Side-chain substitutions in a minibinder against MoaE

The target was molybdenum cofactor biosynthesis protein MoaE from a Nitrososphaerales archaeon, represented by this sequence: MIESGIYDKGRIKIASVISDLLSNLPKDAGALMLFIGVVREVGKGDKKVRKLEIESYDEHANSAIKKISDEIRNKYELSLARIYHFKGSFNVGEPLVLVIVVGKSRKQAYPALQEAIERYKKEPAMWKKEVYIDGSWAWIGD

The starting design was a 76-residue minibinder: GDMRIKFKGDKIVILVSGKSTEEQFDGAFKNVRRNLSKLPKKLRLVVDLADDAKVPDELLEKVAKEVDEINEEIAQ

Structure prediction before any mutation:
């Protein structure tokens, strides 16, 4: 199974990852939870988004994302934890990130997914630029 | 105008084309500072102005000063 990390847009086929996961699900798994973050049409200041551009310092971003997924897997005693964050240029509706957690039940999976989402948004070295339909743009991400 | 961040060798490069505002520079610099602890101390921030960049002289002076300050912070 492909390791957690940051990947250029199009490098990871989300449907194939999910299909492979379901074909190889651990026998003691009782909950599989997925989060897919996507580009929304409404951005900062209620402006209409045309695209989102993401750049990263790859060495740090890869290491941080792997660390987050490993720590979450251990902390919540999960069978599996994976975070695939994408970078490049994204149109509205395109996926930016896939988070996968597999646990014995939803009791472990819910808090694990929540922590993964909170941490991948803050800890990796990434830069995000929203480009709007009116031709303007802004840096986002806190 | 446009502003992009690229990593090239030991440099963080802010590529600037066309017309840019103080707020756009401030945003780029804030994001660099937010990531300071995540970057190697040897990296240096550079602002690269394309031929068509239109940045008023007063703003350029502020940008240059901010770049110097950020580079001191990175090295710490």
């Amino acid at each position: 199974m492909i390791e957690s990390g940051i990947y250029d847009k199009g490098r990871i086929k989300i449907a194939s990852v999910i299909s492979d996961l379901l074909s190889n699900l651990p026998k003691d798994a009782g909950a599989l939870m997925l989060f897919i973050g996507v580009v929304r049409e409404v951005g900062k200041g209620d402006k209409k988004v045309r695209k989102l551009e993401i750049e990263s310092y790859d060495e740090h971003a890869n290491s941080a994302i792997k660390k987050i997924s490993d720590e979450i897997r251990n902390k919540y005693e999960l069978s599996l934890a994976r975070i695939y964050h994408f970078k490049g240029s994204f149109n509205v509706g395109e996926p930016l990130v896939l988070v996968i957690v597999v646990g014995k039940s939803r009791k472990q999976a819910y808090p694990a997914l929540q922590e993964a989402i909170e941490r991948y948004k803050k800890e990796p070295a990434m830069w995000k630029k929203e480009v709007y339909i009116d031709g303007s743009w802004a840096w986002i991400g806190d | 105008g446009d502003m992009r961040i690229k990593f090239k060798g030991d440099k963080i490069v802010i590529l600037v084309s066309g017309k840019s505002t103080e707020e756009q520079f401030d945003g780029a610099f804030k994001n660099v500072r937010r990531n300071l602890s995540k970057l190697p101390k040897k990296l240096r921030l550079v602002v690269d102005l394309a031929d068509d960049a239109k940045v008023p002289d007063e703003l350029l002076e502020k940008v240059a000063k901010e770049v110097d300050e950020i580079n001191e912070e990175i090295a710490q």

The site centred on the target's Trp127, Trp137 and Trp139, all in strands. Along the binder's first strand, Asp2 formed a salt bridge with target Lys129, while Met3, Ile5 and Phe7 lay against the tryptophans. The binder's first helix ran across the same rings and reached target His60 and Glu123, and the following loop rested on target Tyr57.

All structures were computed, and the effect of each substitution was inferred from the modelled interface, not measured. Each variant was made from, and compared with, the best design so far, called the template.

Ile5Val, in the first strand, had a neutral predicted effect. Valine is one carbon smaller than isoleucine but shares its strand-friendly branching, and it still met target Trp127 and Trp139. The starting design remained the template.

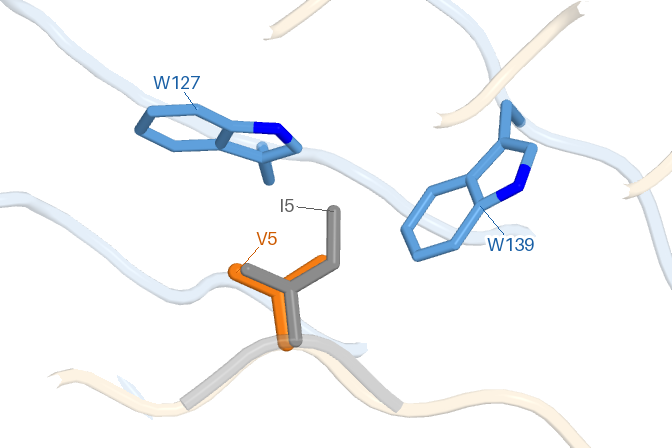
Ile5Val beside target Trp127 and Trp139, with the old side chain in gray, the new one in orange and target residues in blue. Each close-up shows one of several predicted models, with close polar atoms joined by dashes; the text follows the consensus of the predictions, so the two can differ.

Ile5Pro, at the same position, had a strongly negative predicted effect. Isoleucine had nestled against target Trp127 and Trp139, but with proline the binder could not be placed reliably. Proline lacks an amide hydrogen and restricts the backbone, so it probably distorted the strand.

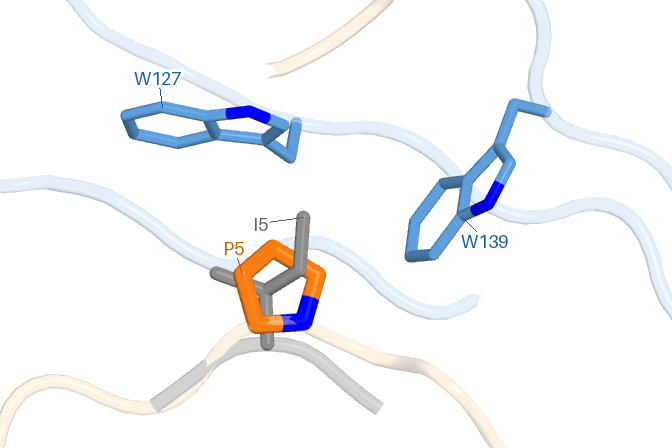
Ile5Pro with target Trp127 and Trp139.

For Ile14Leu, in the second strand, the prediction was essentially unchanged. Isoleucine had no consistent contact with the target, and leucine only grazed its Trp139, apparently too lightly to matter.

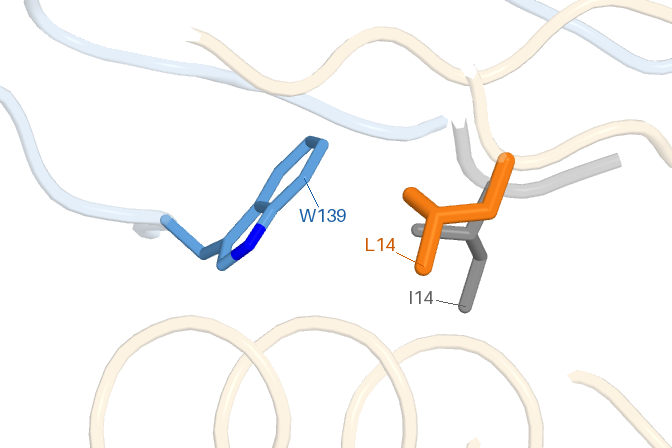
Ile14Leu near target Trp139.

Arg4Ile, in the first strand, also came out neutral. Arginine had brushed target Lys129 and Trp139, and isoleucine brushed only the lysine. The positive charge here therefore seemed dispensable.

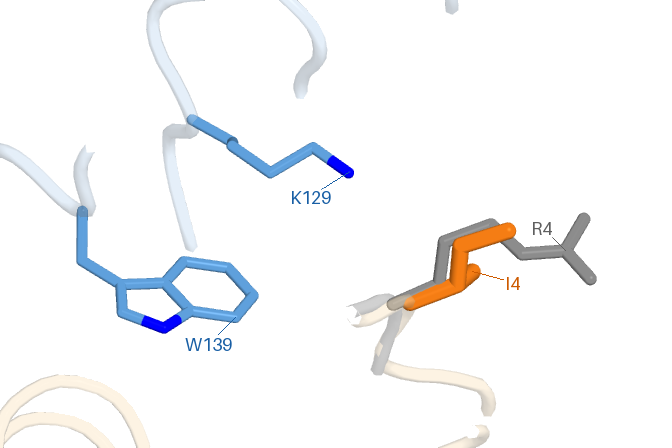
Arg4Ile with target Lys129 and Trp139.

The loop substitution Asp51Pro made no appreciable predicted difference. Neither residue engaged the target, and this loop seemed to accept a proline that the interface strand had not.

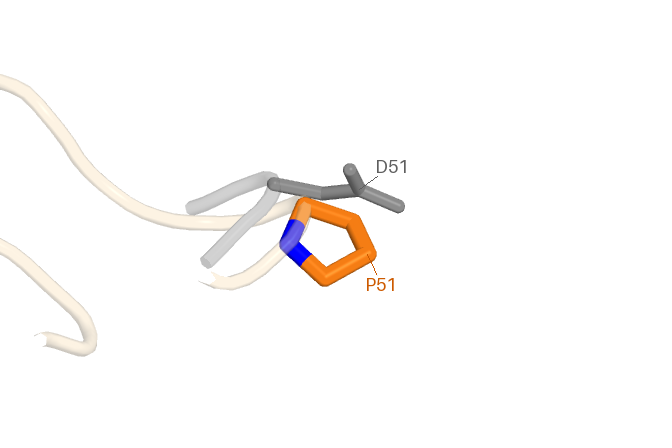
Asp51Pro, with no target residue close enough to be drawn.

With Met3Leu, in the first strand, the predicted effect was negative. Leucine kept the backbone hydrogen bond to target Lys129 and the contact with Trp137, but lost methionine's contact with Trp139. Its shorter, branched side chain probably could not span both rings.

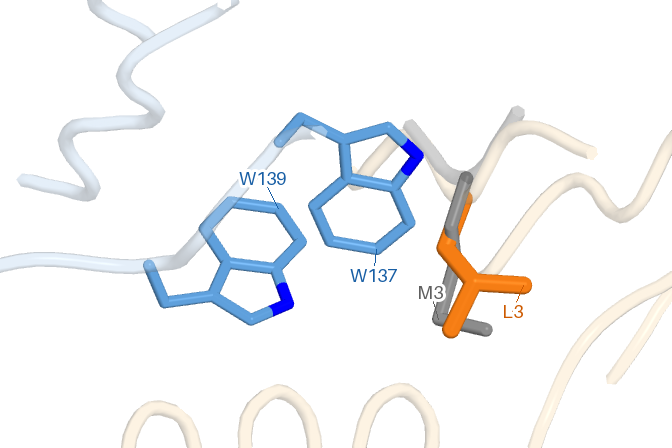
Met3Leu with target Trp137 and Trp139.

Met3Gln had a positive predicted effect and gave the new template. Unbranched like methionine, glutamine preserved the contacts with target Lys129, Trp137 and Trp139, and added a hydrogen bond to Trp139. Tryptophan has a ring NH that an amide oxygen can pair with, which may explain the gain. Elsewhere, binder Gln24 traded its hydrogen bond with target Trp139 for one to the backbone of Trp137, and binder Phe7 lost touch with target Glu55.

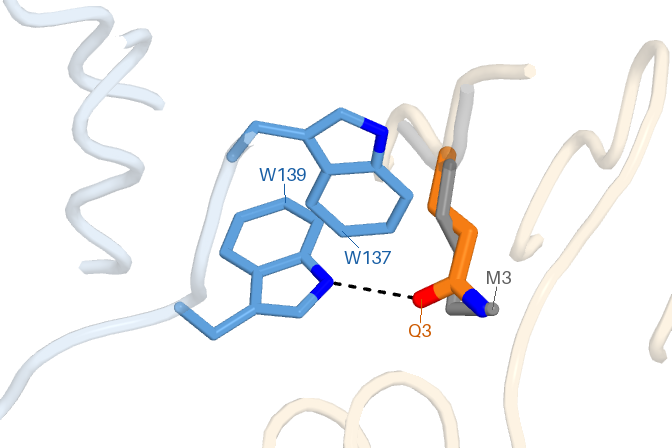
Met3Gln with target Trp137 and Trp139.

Next door, Arg4Asn was negative in the prediction. Asparagine hydrogen-bonded to target Lys129, which arginine had only skimmed, so the contacts did not explain the decline. One possibility is that asparagine suits a strand less well than either arginine or isoleucine.

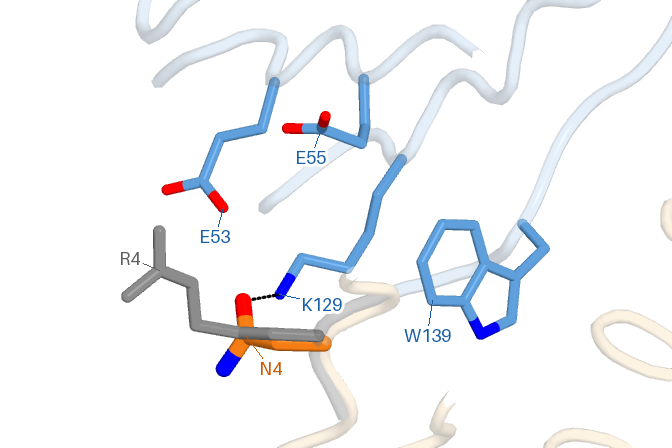
Arg4Asn among target Glu53, Glu55, Lys129 and Trp139.

The predicted effect of Ser20Arg, in the loop before the first helix, was strongly negative. Arginine leaned on target Trp137, which serine had hardly reached, and binder Asn31 gained a backbone hydrogen bond to target Trp127. However, binder Gly1 and Gln24 lost their hydrogen bonds to Trp137, Gln3 stopped packing against target Trp139, and Arg4 came close to the like-charged target Lys129. The larger residue seemed to make its contact at the expense of established ones.

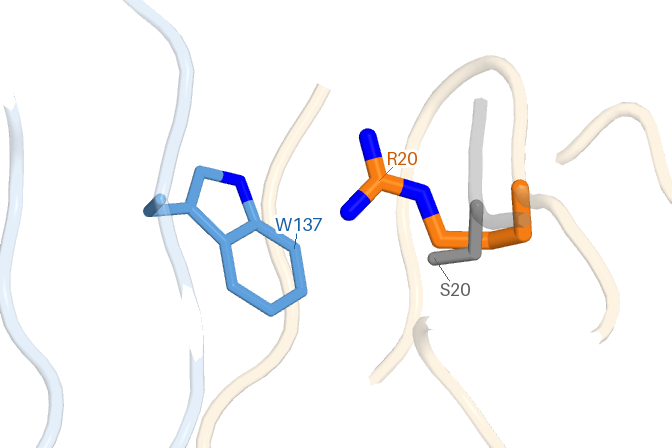
Ser20Arg beside target Trp137.

Gln24Val, in the first helix, produced a large negative predicted effect. Valine still touched target Trp137, but its hydrocarbon side chain could not reproduce glutamine's hydrogen bond to that residue's backbone, a likely cause of the drop. Binder Arg4 again approached target Lys129.

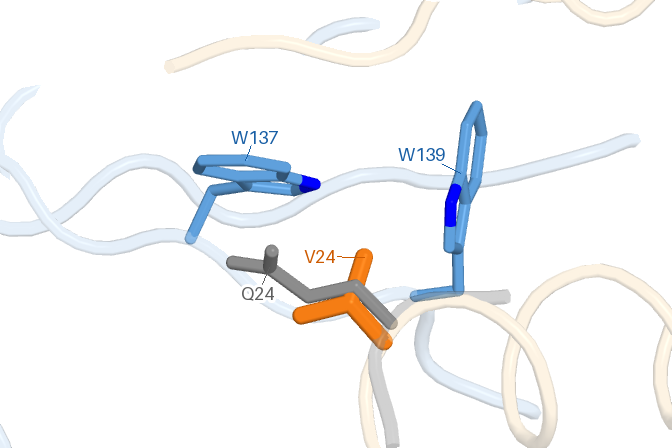
Gln24Val with target Trp137 and Trp139.

At the far end of that helix, Lys38Trp had a negative predicted effect. Lysine had lain against target His60, Glu123 and Ala125 while hydrogen-bonding to the backbone of Lys122 and Glu123. Tryptophan retained only the packing with His60 and Glu123, suggesting that a rigid ring was a poor substitute for a flexible, amine-tipped chain. Binder Asn35 also lost contact with target Trp127, and binder Arg4 neared target Lys129.

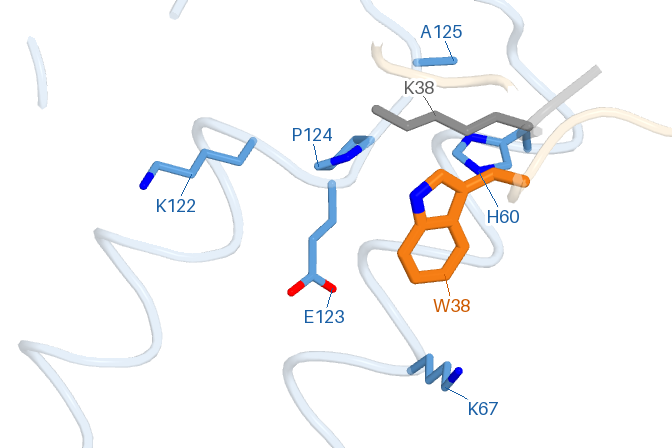
Lys38Trp among target His60, Lys67, Lys122, Glu123, Pro124 and Ala125.

Gly27Asp, also in the first helix, left the prediction about level and was not kept. Glycine had made glancing contact with target Trp139, whereas aspartate formed a salt bridge with target Lys44. Such pairs often add little when water competes for both charges. Binder Arg4 sat near target Lys129 here too, so that proximity did not reliably signal a poorer design.

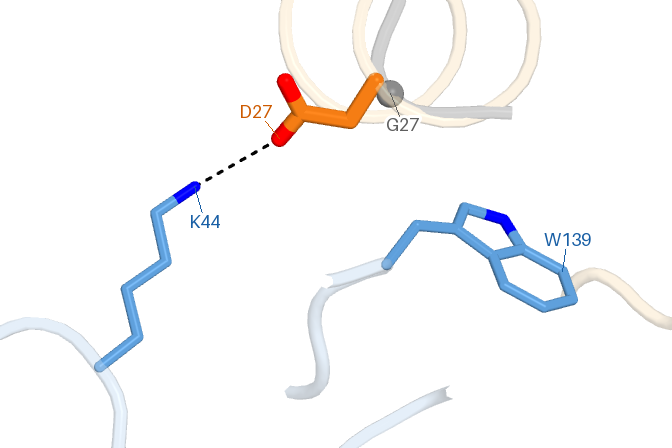
Gly27Asp with target Lys44 and Trp139.

For the loop substitution Ser20Lys, the predicted effect was sharply negative. Serine's faint contact with target Trp137 disappeared and lysine made no stable one, which hardly accounted for so large a drop. Taken with Ser20Arg, the result suggested that this position disfavored long, positively charged side chains, or that serine helped shape the loop.

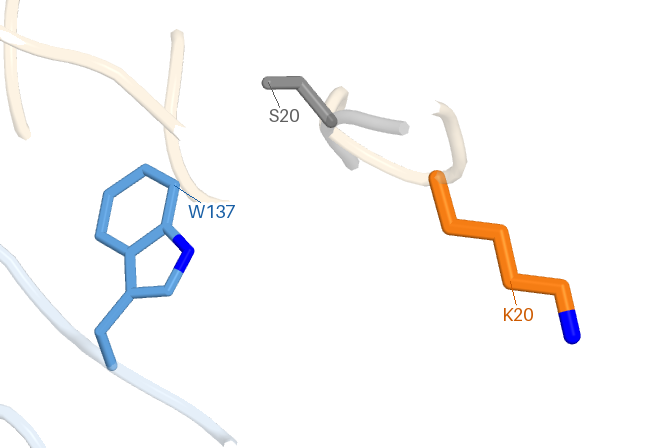
Ser20Lys near target Trp137.

Phe7Tyr, in the first strand, gave a negative prediction. Both rings lay against target Ser56, Tyr57 and Trp127. Binder Lys6 gained a salt bridge with target Glu55, while binder Arg4 drew near target Lys129. These contacts offered no clear cause, although tyrosine's hydroxyl may have been costly to bury without a partner.

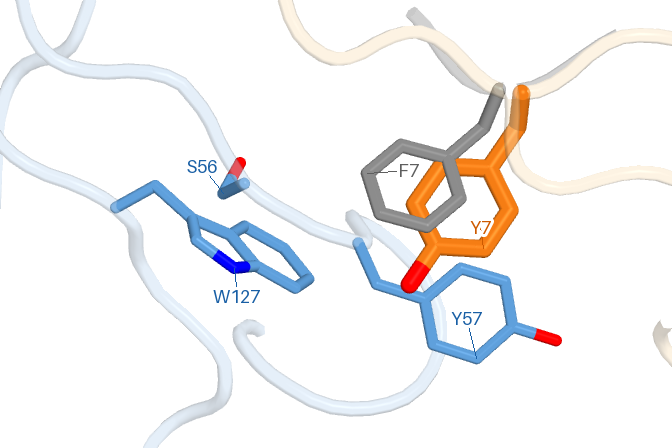
Phe7Tyr with target Ser56, Tyr57 and Trp127.

The predicted effect of Val32Thr, in the first helix, was positive, and Thr32 joined Gln3 in the template. Valine had simply rested against target Trp127, whereas threonine hydrogen-bonded to it. Threonine has nearly the same shape, with a hydroxyl in place of a methyl, so it plausibly satisfied the tryptophan's polar group without needing more room. Binder Ile5 also picked up contact with target Glu55.

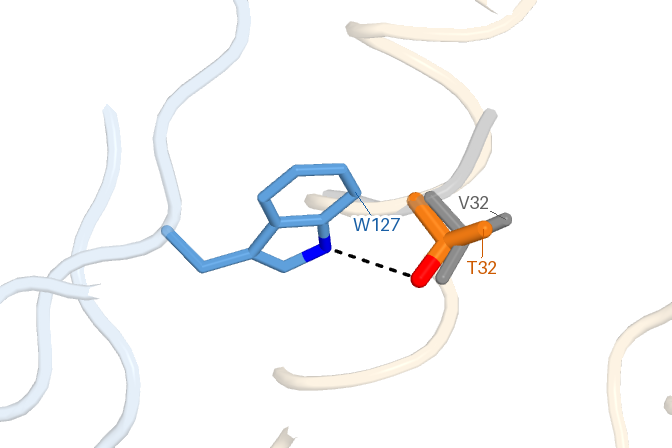
Val32Thr beside target Trp127.

Lys6Arg, in the first strand, was predicted to be neutral, and the template kept lysine. Arginine formed a salt bridge with target Glu55 where lysine had no lasting contact, and binder Arg4 moved toward target Lys129. As at position 27, an added charge pair brought no evident benefit.

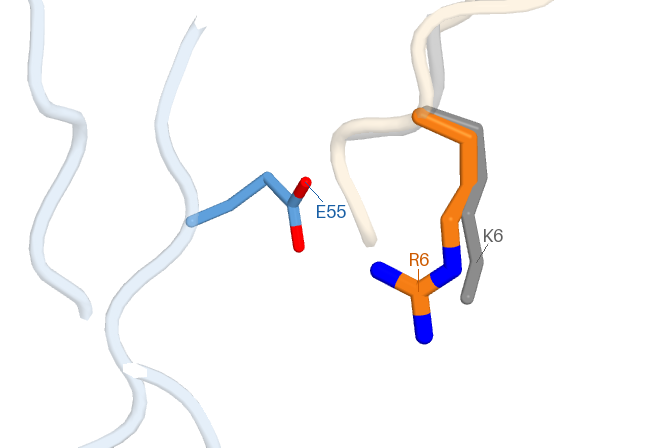
Lys6Arg with target Glu55.

Gln3Arg had a strongly negative predicted effect. The backbone hydrogen bond to target Lys129 survived, but the packing against Trp137 and Trp139 and the hydrogen bond to Trp139 did not. The losses extended to binder Gly1, Asp2 and Ile5, which let go of target Trp137, Lys129 and Glu55, respectively. Arginine was probably too long for this niche, and its charge may have been unwelcome beside Lys129.

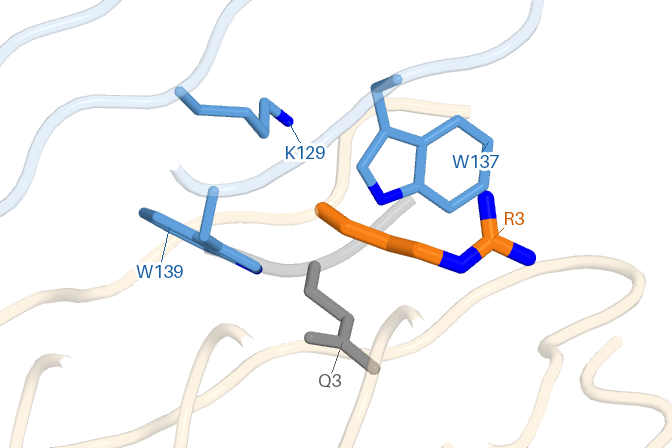
Gln3Arg with target Lys129, Trp137 and Trp139.

In the second strand, Ile12Met had a positive predicted effect and was carried into the template. Isoleucine had made no persistent contact with the target, but methionine reached Trp127. Its longer, flexible, sulfur-containing chain suits aromatic rings and probably covered this one more fully, outweighing a lost contact between binder Leu43 and target Tyr57.

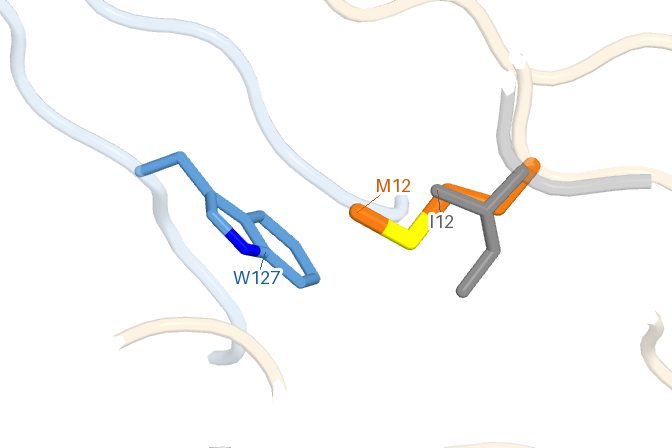
Ile12Met beside target Trp127.

Gln24Lys, in the first helix, was neutral in the prediction and was not adopted. Like glutamine, lysine lay along target Trp137 and hydrogen-bonded to its backbone. Set against Gln24Val, this suggested that the position needed reach and a hydrogen-bond donor, with or without a charge.

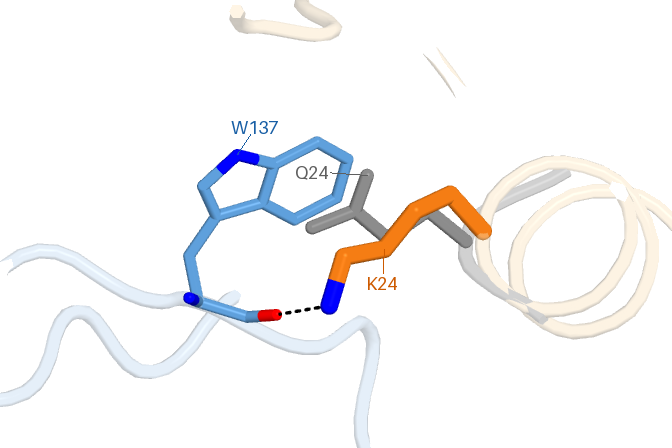
Gln24Lys beside target Trp137.

The best design overall carried Met3Gln/Ile12Met/Val32Thr. Its interface was modelled with confidence, and the combined predicted effect relative to the start was strongly positive. Its sequence was: GDQRIKFKGDKMVILVSGKSTEEQFDGAFKNTRRNLSKLPKKLRLVVDLADDAKVPDELLEKVAKEVDEINEEIAQ

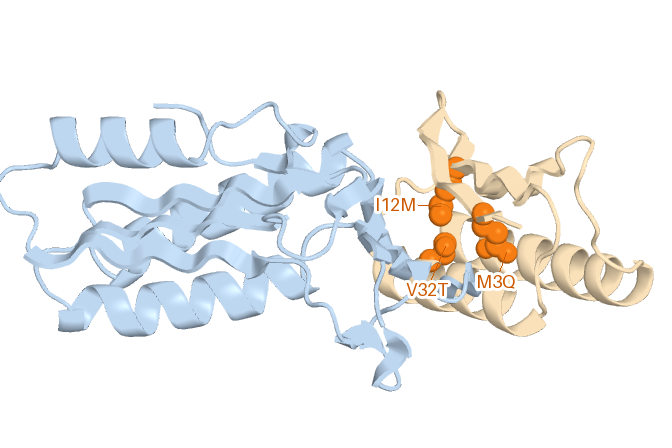
The final complex, with the target in pale blue, the binder in pale orange and the Met3Gln/Ile12Met/Val32Thr side chains as orange spheres.

The predictions favored a binder that both covered the target's tryptophans and offered them hydrogen bonds. At target Trp137 and Trp139, that meant a slender, neutral amide at binder position 3 and a long donor, glutamine or lysine, at position 24. At target Trp127, it meant a small hydroxyl-bearing residue at position 32 and a flexible hydrophobic one at position 12. Isoleucine or valine suited binder position 5, phenylalanine was preferred to tyrosine at position 7, and lysine at position 38 served the target backbone at Lys122 and Glu123.

The predictions disfavored proline or asparagine at the strand positions where they were tried, leucine or arginine at position 3, long basic residues in place of binder Ser20, and hydrophobic replacements that removed the hydrogen bonds at positions 24 and 38. Extra salt bridges at the edge of the site made little difference. The predicted gains came from modest changes in polarity and reach directly against the tryptophans.